# Designing a minibinder for a Terriglobia core-binding domain

The target is a core-binding (CB) domain-containing protein from Terriglobia.

Target sequence: MNELVLAKRTSDWRRLKALVLDSVSSPITRRVYNLGLDEFFEWYEQEPRPGFNEATVSAWRVSLETRGLGSISINVRITAVRKLACEAADNGLLAPELAAGITRIKGVKMKGSTSRLYQGHRERLAHHP

Starting binder sequence: MSEENLSLGELLRRFIAAFVQWRRRHGRAFSPSASEDEIGDAFVKFVFTDEADEAYAEWLAEQ

This is the structural model for those sequences.
């Protein structure tokens, strides 16, 4: 079992990110993954972590909430990390059980700033016959 | 700020506009009664679909 070994090697993040980016043909989606995963790696490396697992990704979500990010911003970032976990498991780099735990993490409910953002778009579309 | 230098937050704000436009143009505008959670979940899924690039490019070209 070398799943936890991956979580201990920061150089392996570049390999995992490449697997994610190579799985996506849409340039805009690749930009979203790249930006979101780079934020996660930077955060992950700021302190010792118990590994790439559900507890760590939950802590990542909490850190995003503490920064005051809206739900869509948080949920896109969480989706990127779930994709990373799936790619790692599919390539034998993360235990399937750890990836399943990470995948079960749900985003946050719509609140505040994100709500204002799409409410404005709904109103504009309602005025376009 | 130039298109190439957008933060993820700035990119997502644009993407939401592109998404709403895309749904309307494809006969899938949200019901006025759709919950905020339903709309947000649909958007997050859309960002990671093949259609997202076309939607964003189309929206951007009209700005």
């Amino acid at each position: 079992m070398n799943e936890l070994v991956l979580a201990k090697r920061t150089s392996d993040w570049r390999r995992l990110k490449a697997l994610v980016l190579d799985s996506v043909s849409s340039p805009i989606t690749r930009r979203v993954y790249n930006l979101g995963l780079d934020e996660f790696f930077e955060w992950y490396e700021q302190e010792p972590r118990p590994g790439f697992n559900e507890a760590t990704v939950s802590a990542w979500r909490v850190s995003l909430e503490t920064r005051g990010l809206g739900s869509i911003s948080i949920n896109v970032r969480i989706t990127a990390v779930r994709k990373l976990a799936c790619e790692a498991a599919d390539n034998g780099l993360l235990a399937p059980e750890l990836a399943a735990g990470i995948t079960r993490i749900k985003g946050v409910k719509m609140k505040g700033s994100t709500s204002r953002l799409y409410q404005g778009h709904r109103e504009r579309l309602a005025h376009h016959p | 700020m130039s298109e190439e230098n957008l933060s993820l937050g700035e990119l997502l704000r644009r993407f939401i506009a592109a998404f709403v436009q895309w749904r309307r143009r494809h006969g899938r505008a949200f019901s006025p009664s759709a919950s905020e959670d339903e709309i947000g979940d649909a958007f997050v899924k859309f960002v990671f679909t093949d259609e997202a690039d076309e939607a964003y490019a189309e929206w951007l070209a009209e700005q």

All structures and binding effects described here are computational predictions, not experimental measurements.

## Trial 1: F48H and A52G

Binder F48, in helix 2, rests against target T29, V32, Y33, V76 and T79, while A52, in helix 3, grazes I28 and T29. The bottom line on F48H with A52G is much poorer predicted binding than the starting design. No reliable pose emerges. Histidine brings polarity to a largely nonpolar patch and glycine can loosen a helix, so either edit could be responsible.

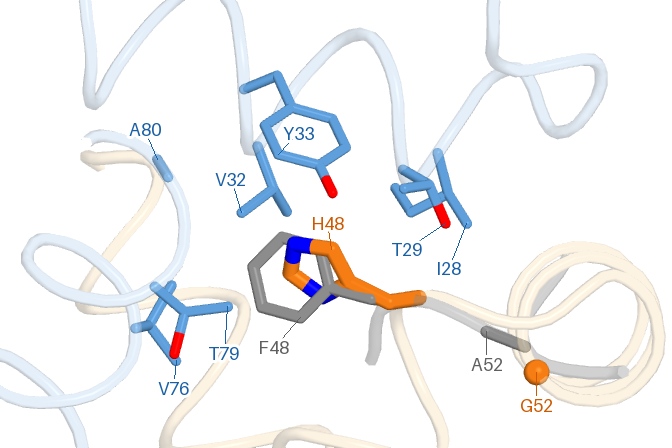
F48H and A52G overlaid on the earlier pose near target I28, T29, V32, Y33, V76 and T79, with old side chains gray, new ones orange and target residues blue. The close-ups each come from a single predicted structure, whose polar contacts are dashed; the description keeps to bonds found in a majority of the models.

## Trial 2: Y56F

Binder Y56, in helix 3, lies against target I28. With Y56F, the binder is predicted to bind much less tightly. Its placement becomes uncertain. Only a hydroxyl is removed, and the contact with I28 does not explain why that matters so much.

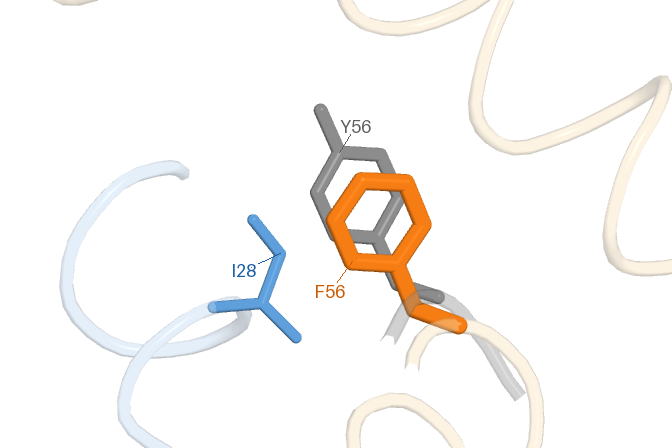
Y56F overlaid on the earlier pose beside target I28.

## Trial 3: D53I

Binder D53, in helix 3, meets target S26, P27 and I28 and hydrogen-bonds to the I28 backbone. If the binder takes on D53I, its predicted engagement is severely impaired. The model finds no convincing pose. Aspartate suits the exposed backbone NH groups at the start of a target helix, and isoleucine probably fails because it cannot accept their hydrogen bonds.

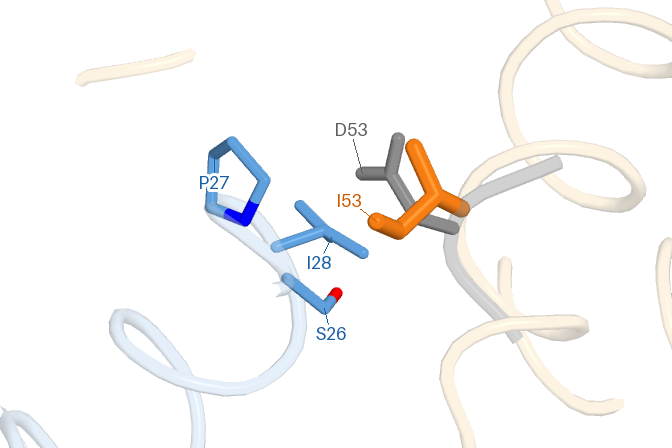
D53I beside target S26, P27 and I28.

## Trial 4: G9S and L12Y

In binder helix 1, G9 brushes target R77 and L12 nestles against S73 and V76. Together, G9S and L12Y give far poorer predicted binding. No dependable pose is found. Both edits add bulk and a hydroxyl, so crowding is plausible, though their effects cannot be separated.

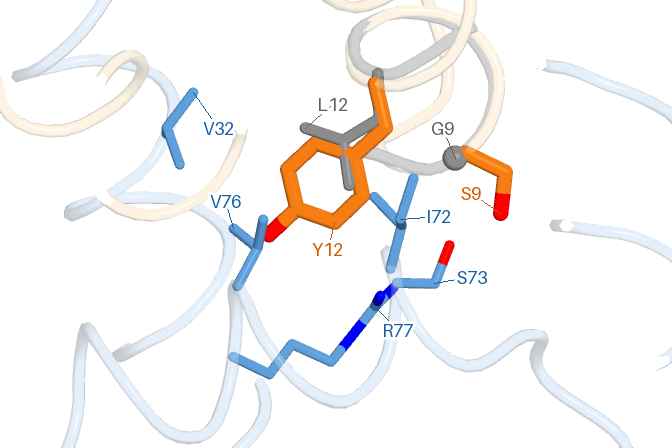
L12Y and G9S overlaid on the earlier pose near target V32, I72, S73, V76 and R77.

## Trial 5: F15Y and D53S

Binder F15, in helix 1, contacts target I28 and V32, and D53 hydrogen-bonds to the I28 backbone. With F15Y and D53S, the binder appears in the model to bind less tightly. The pose is unresolved. Tyrosine may push a hydroxyl into nonpolar surroundings, or the shorter, uncharged serine may be a weak substitute for aspartate.

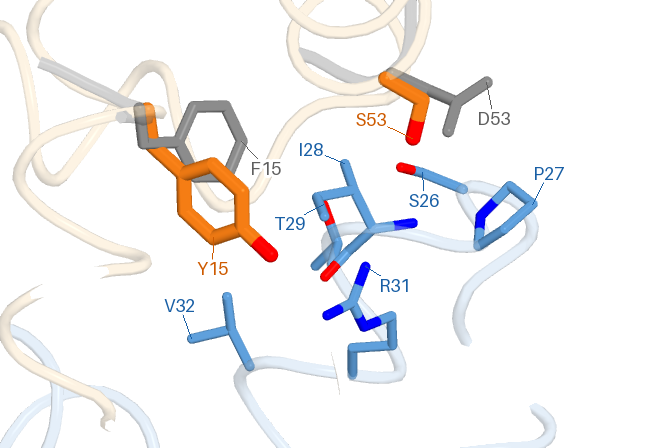
D53S and F15Y overlaid on the earlier pose near target S26, P27, I28, T29, R31 and V32.

## Trial 6: F15W

Binder F15, next to target I28 and V32, now changes alone. With F15W, engagement is expected to be greatly impaired. The binder has no well-defined placement. Tryptophan keeps the aromatic character but is larger, which suggests that space here is limited.

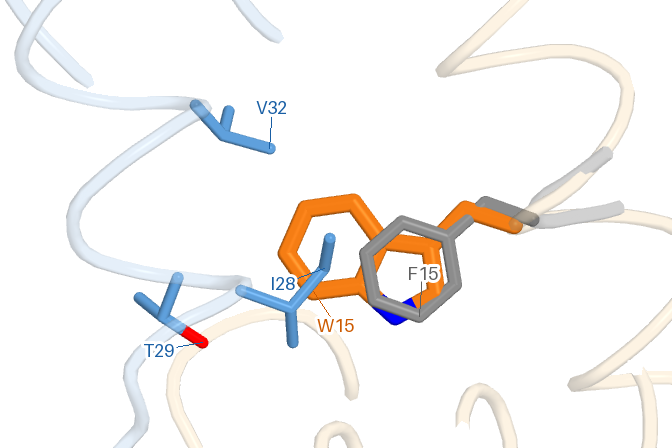
F15W overlaid on the earlier pose near target I28, T29 and V32.

## Trial 7: F48M

Binder F48 covers target T29, V32, Y33, V76 and T79. The bottom line on F48M is poorer predicted binding. No trustworthy pose results. Methionine is hydrophobic but slender and flexible, so this patch seems to need the broad face of a nonpolar ring.

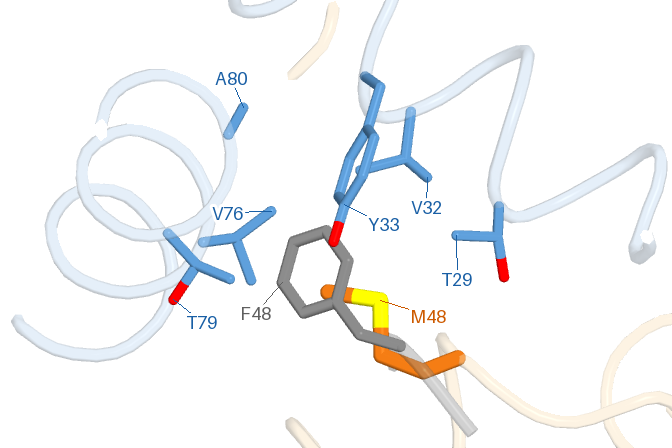
F48M among target T29, V32, Y33, V76, T79 and A80.

## Trial 8: L11E and L12M

In binder helix 1, L11 leans on target I28 and R31, and L12 on S73 and V76. With L11E and L12M, the binder is predicted to bind less tightly. Its position is again uncertain. Glutamate could in principle pair with R31, but it also puts a charge beside I28. That may be the cost, or methionine may fit less well than leucine.

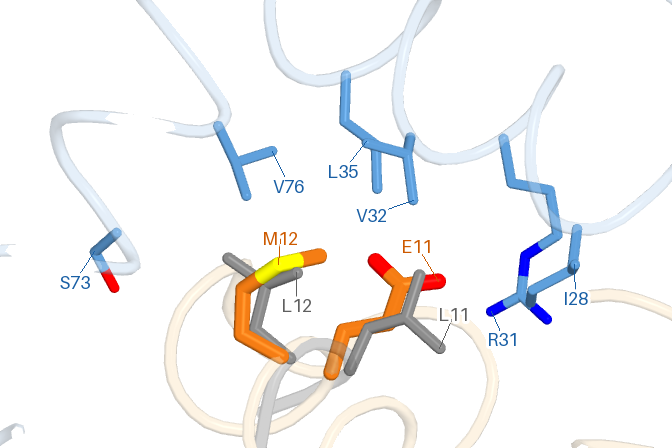
L12M and L11E overlaid on the earlier pose near target I28, R31, V32, L35, S73 and V76.

## Trial 9: F15L and D37Q

Binder F15 touches target I28 and V32, while D37, in helix 2, hydrogen-bonds to the backbone of target M110. If the binder takes on F15L and D37Q, its predicted engagement is roughly preserved. The pose differs, however: L15 meets target I72, and Q37 only skims R31. With the binder rearranged, the tie says little about either edit in its original surroundings. Neither is kept, and the starting sequence remains the working design.

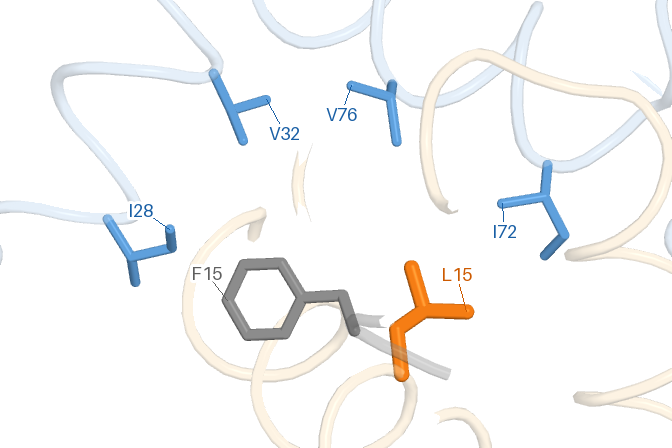
F15L with target I28, V32, I72 and V76.

## Trial 10: L11F

Binder L11 sits against target I28 and R31. The bottom line on L11F is improved predicted binding. F11 keeps both neighbors and reaches target V32, while binder V44 gains contact with I72. The ring probably covers more of the nonpolar surface formed by I28, V32 and the aliphatic stem of R31. L11F enters the working design.

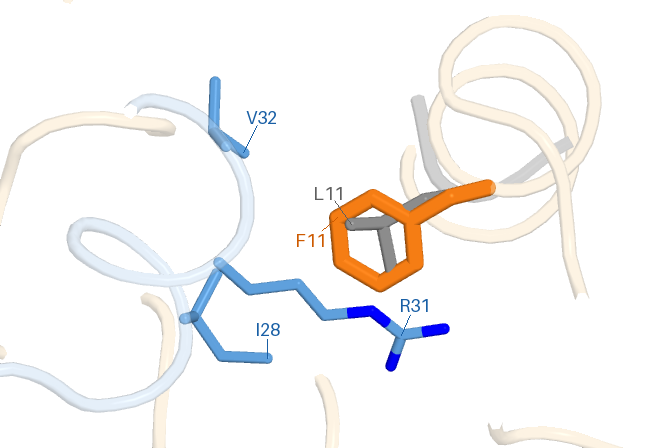
L11F beside target I28, R31 and V32.

## Trial 11: F48S

In the working design, binder F48 contacts target T29, V32, Y33 and T79. With F48S, the binder is predicted to bind far less tightly. It lacks a credible pose. Small, polar serine presumably leaves the patch uncovered, consistent with the need for a nonpolar ring that methionine suggested.

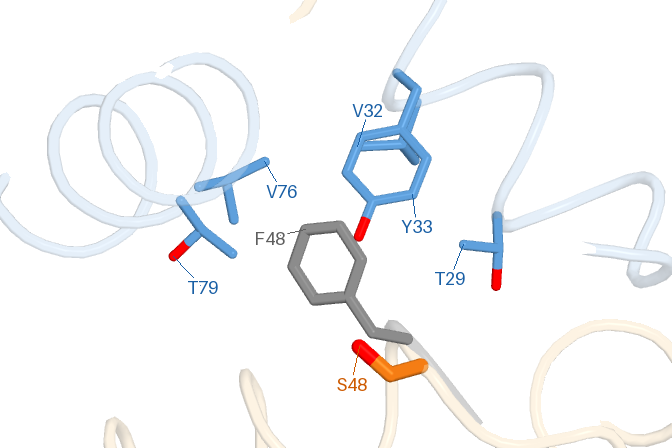
F48S overlaid on the earlier pose near target T29, V32, Y33, V76 and T79.

## Trial 12: G40R

Binder G40, in helix 2, makes only glancing contact with target I72. If the binder takes on G40R, engagement will likely be severely impaired. No clear pose is predicted. Glycine may allow the helix to approach the target closely, leaving no room for a long, charged side chain.

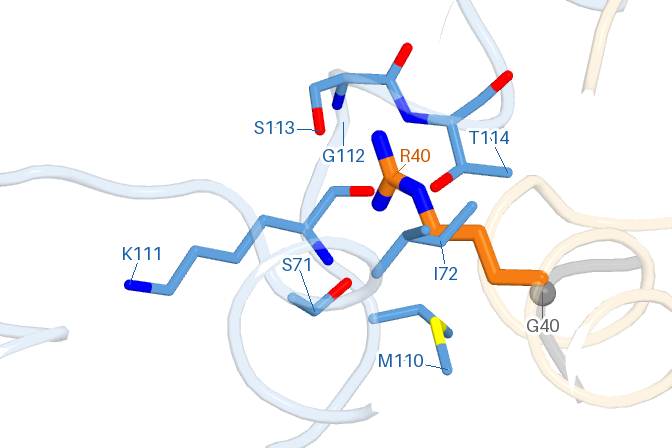
G40R overlaid on the earlier pose near target S71, I72 and M110 through T114.

## Trial 13: Y56V

Binder Y56 rests on target I28. The bottom line on Y56V is poorer predicted binding. V56 still touches I28, so that contact alone is apparently not enough. Both valine and phenylalanine lack the tyrosine hydroxyl, but the contacts reveal no role for it.

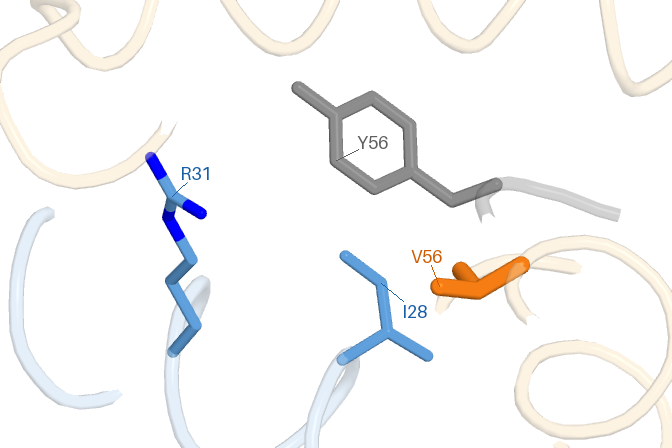
Y56V near target I28 and R31.

## Trial 14: K45P

Binder K45, in helix 2, has no persistent contact with the target. With K45P, the binder appears in the model to bind more tightly. P45 also stays clear of the target, but the pose shifts and binder I16 gains contact with I72. Binder V20 and I39 leave target H121 and Y118, respectively, and binder E36 loses its hydrogen bond to S115.

Proline often bends a helix and might reseat the binder that way, though the contacts do not establish a cause. K45P joins the working design.

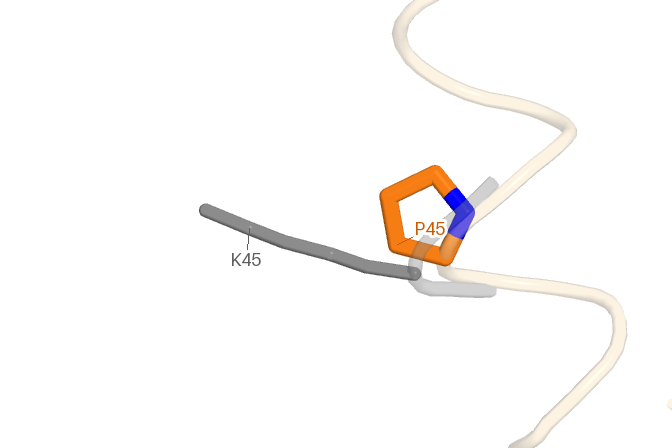
K45P, with no target residue near enough to be drawn.

## Trial 15: F11Q and Q21A

In binder helix 1, F11 contacts target I28, R31 and V32, while Q21 has no lasting target contact. If the binder takes on F11Q and Q21A, its predicted engagement is greatly impaired. The pose shifts, and Q11 only grazes R31 and L35. Binder E3 loses its backbone hydrogen bond to R31, and binder V44 and V47 lose contact with I72 and V32, respectively. Removal of the ring is the likelier cause, although this pair cannot show it.

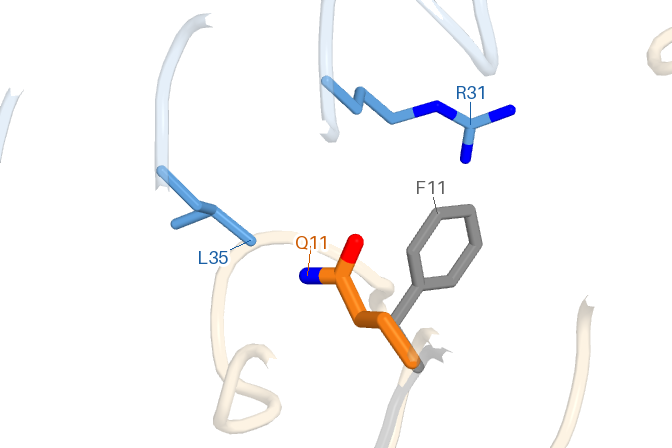
F11Q near target R31 and L35, with the old binder overlaid on the new pose.

## Trial 16: F11Q

Binder F11, against target I28, R31 and V32, now changes while Q21 stays. The bottom line on F11Q is much poorer predicted binding. No reliable pose remains. This edit is therefore enough for a large loss without Q21A. Alongside the results with leucine, phenylalanine and glutamate, it suggests that position 11 needs to supply nonpolar surface.

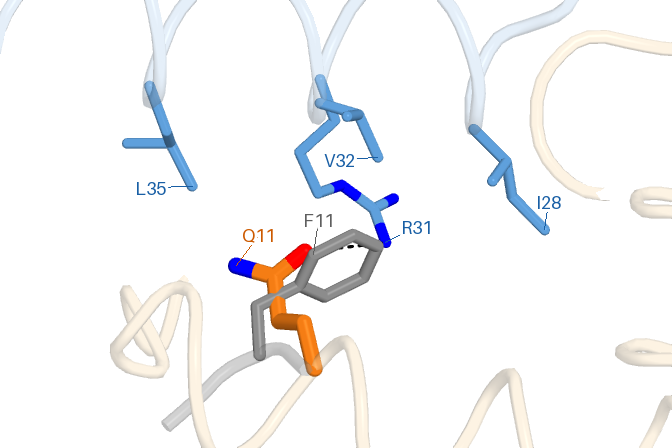
F11Q near target I28, R31, V32 and L35.

## Trial 17: D41I and V44I

In binder helix 2, D41 lightly touches target M110, and V44 fits against I72, N75 and V76. With D41I and V44I, the binder is predicted to bind less tightly. I41 now packs against M110, but I44 retains only N75. Binder F15 gains contact with V32 and binder D37 a hydrogen bond to S71, while binder F48 loses V32. The larger residue at 44 may disturb the central packing, though neither edit is isolated.

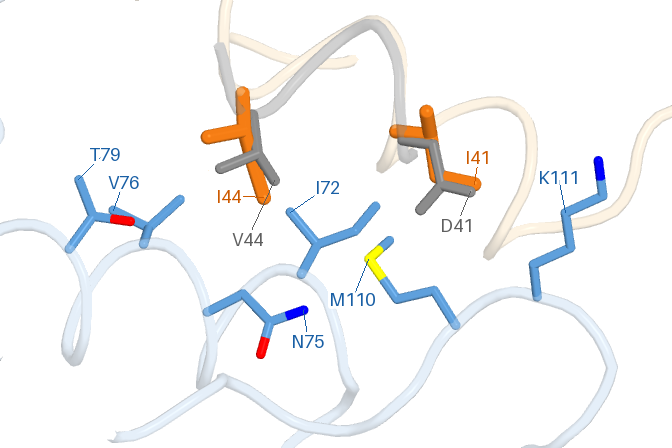
V44I and D41I near target I72, N75, V76, T79, M110 and K111.

## Trial 18: F15L and I16V

In binder helix 1, F15 contacts target I28 and I16 contacts I72. If the binder takes on F15L and I16V, its predicted engagement is enhanced. Each smaller residue keeps its partner. Binder A52 now packs against I28, while binder V44 and V47 lose I72 and V32, respectively. Less bulk may let the helices settle more comfortably, in keeping with the poor result for tryptophan at 15. The gain belongs to the pair, and both edits are kept.

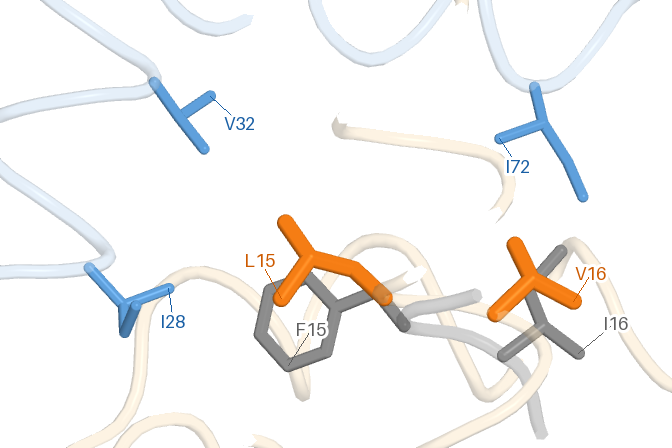
F15L and I16V near target I28, V32 and I72.

## The final design

The best design carries L11F, F15L, I16V and K45P. It is predicted to bind far better than the starting design, and its interface is modelled with confidence.

Final binder sequence: MSEENLSLGEFLRRLVAAFVQWRRRHGRAFSPSASEDEIGDAFVPFVFTDEADEAYAEWLAEQ

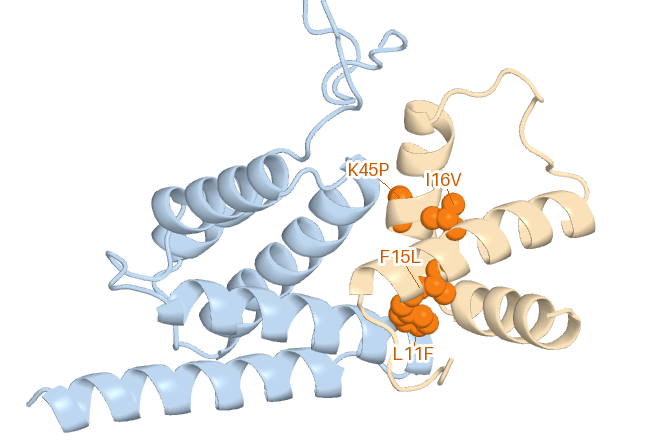
The final complex, with the target pale blue, the binder pale orange and side chains that differ from the start shown as orange spheres.

## What this target wants from a binder

The predictions favor close nonpolar coverage of the target helices bearing I28 and V32 on one side and I72, V76 and T79 on the other. The clearest preferences are for phenylalanine at binder 11, against I28, R31 and V32, and at binder 48, against T29, V32, Y33 and T79. Tyrosine is preferred at binder 56, beside I28, for reasons that remain unclear.

Around these rings, the predictions favor modest side chains: leucine at binder 12 and 15, valine at 16 and 44, and glycine at 40. Support for the leucines and valines comes from paired edits and is less certain. Proline at 45 helps this scaffold, apparently indirectly.

Polar contacts complete the modelled interface. Aspartate is favored at binder 53, where it hydrogen-bonds to target S26 and the I28 backbone. Binder E3 forms a salt bridge with R31, and binder D37 hydrogen-bonds to the M110 backbone, though neither was tested alone.

The predictions argue against polar residues at binder 11 and 48, bulky ones at 15 and 40, and a hydrophobic replacement for D53.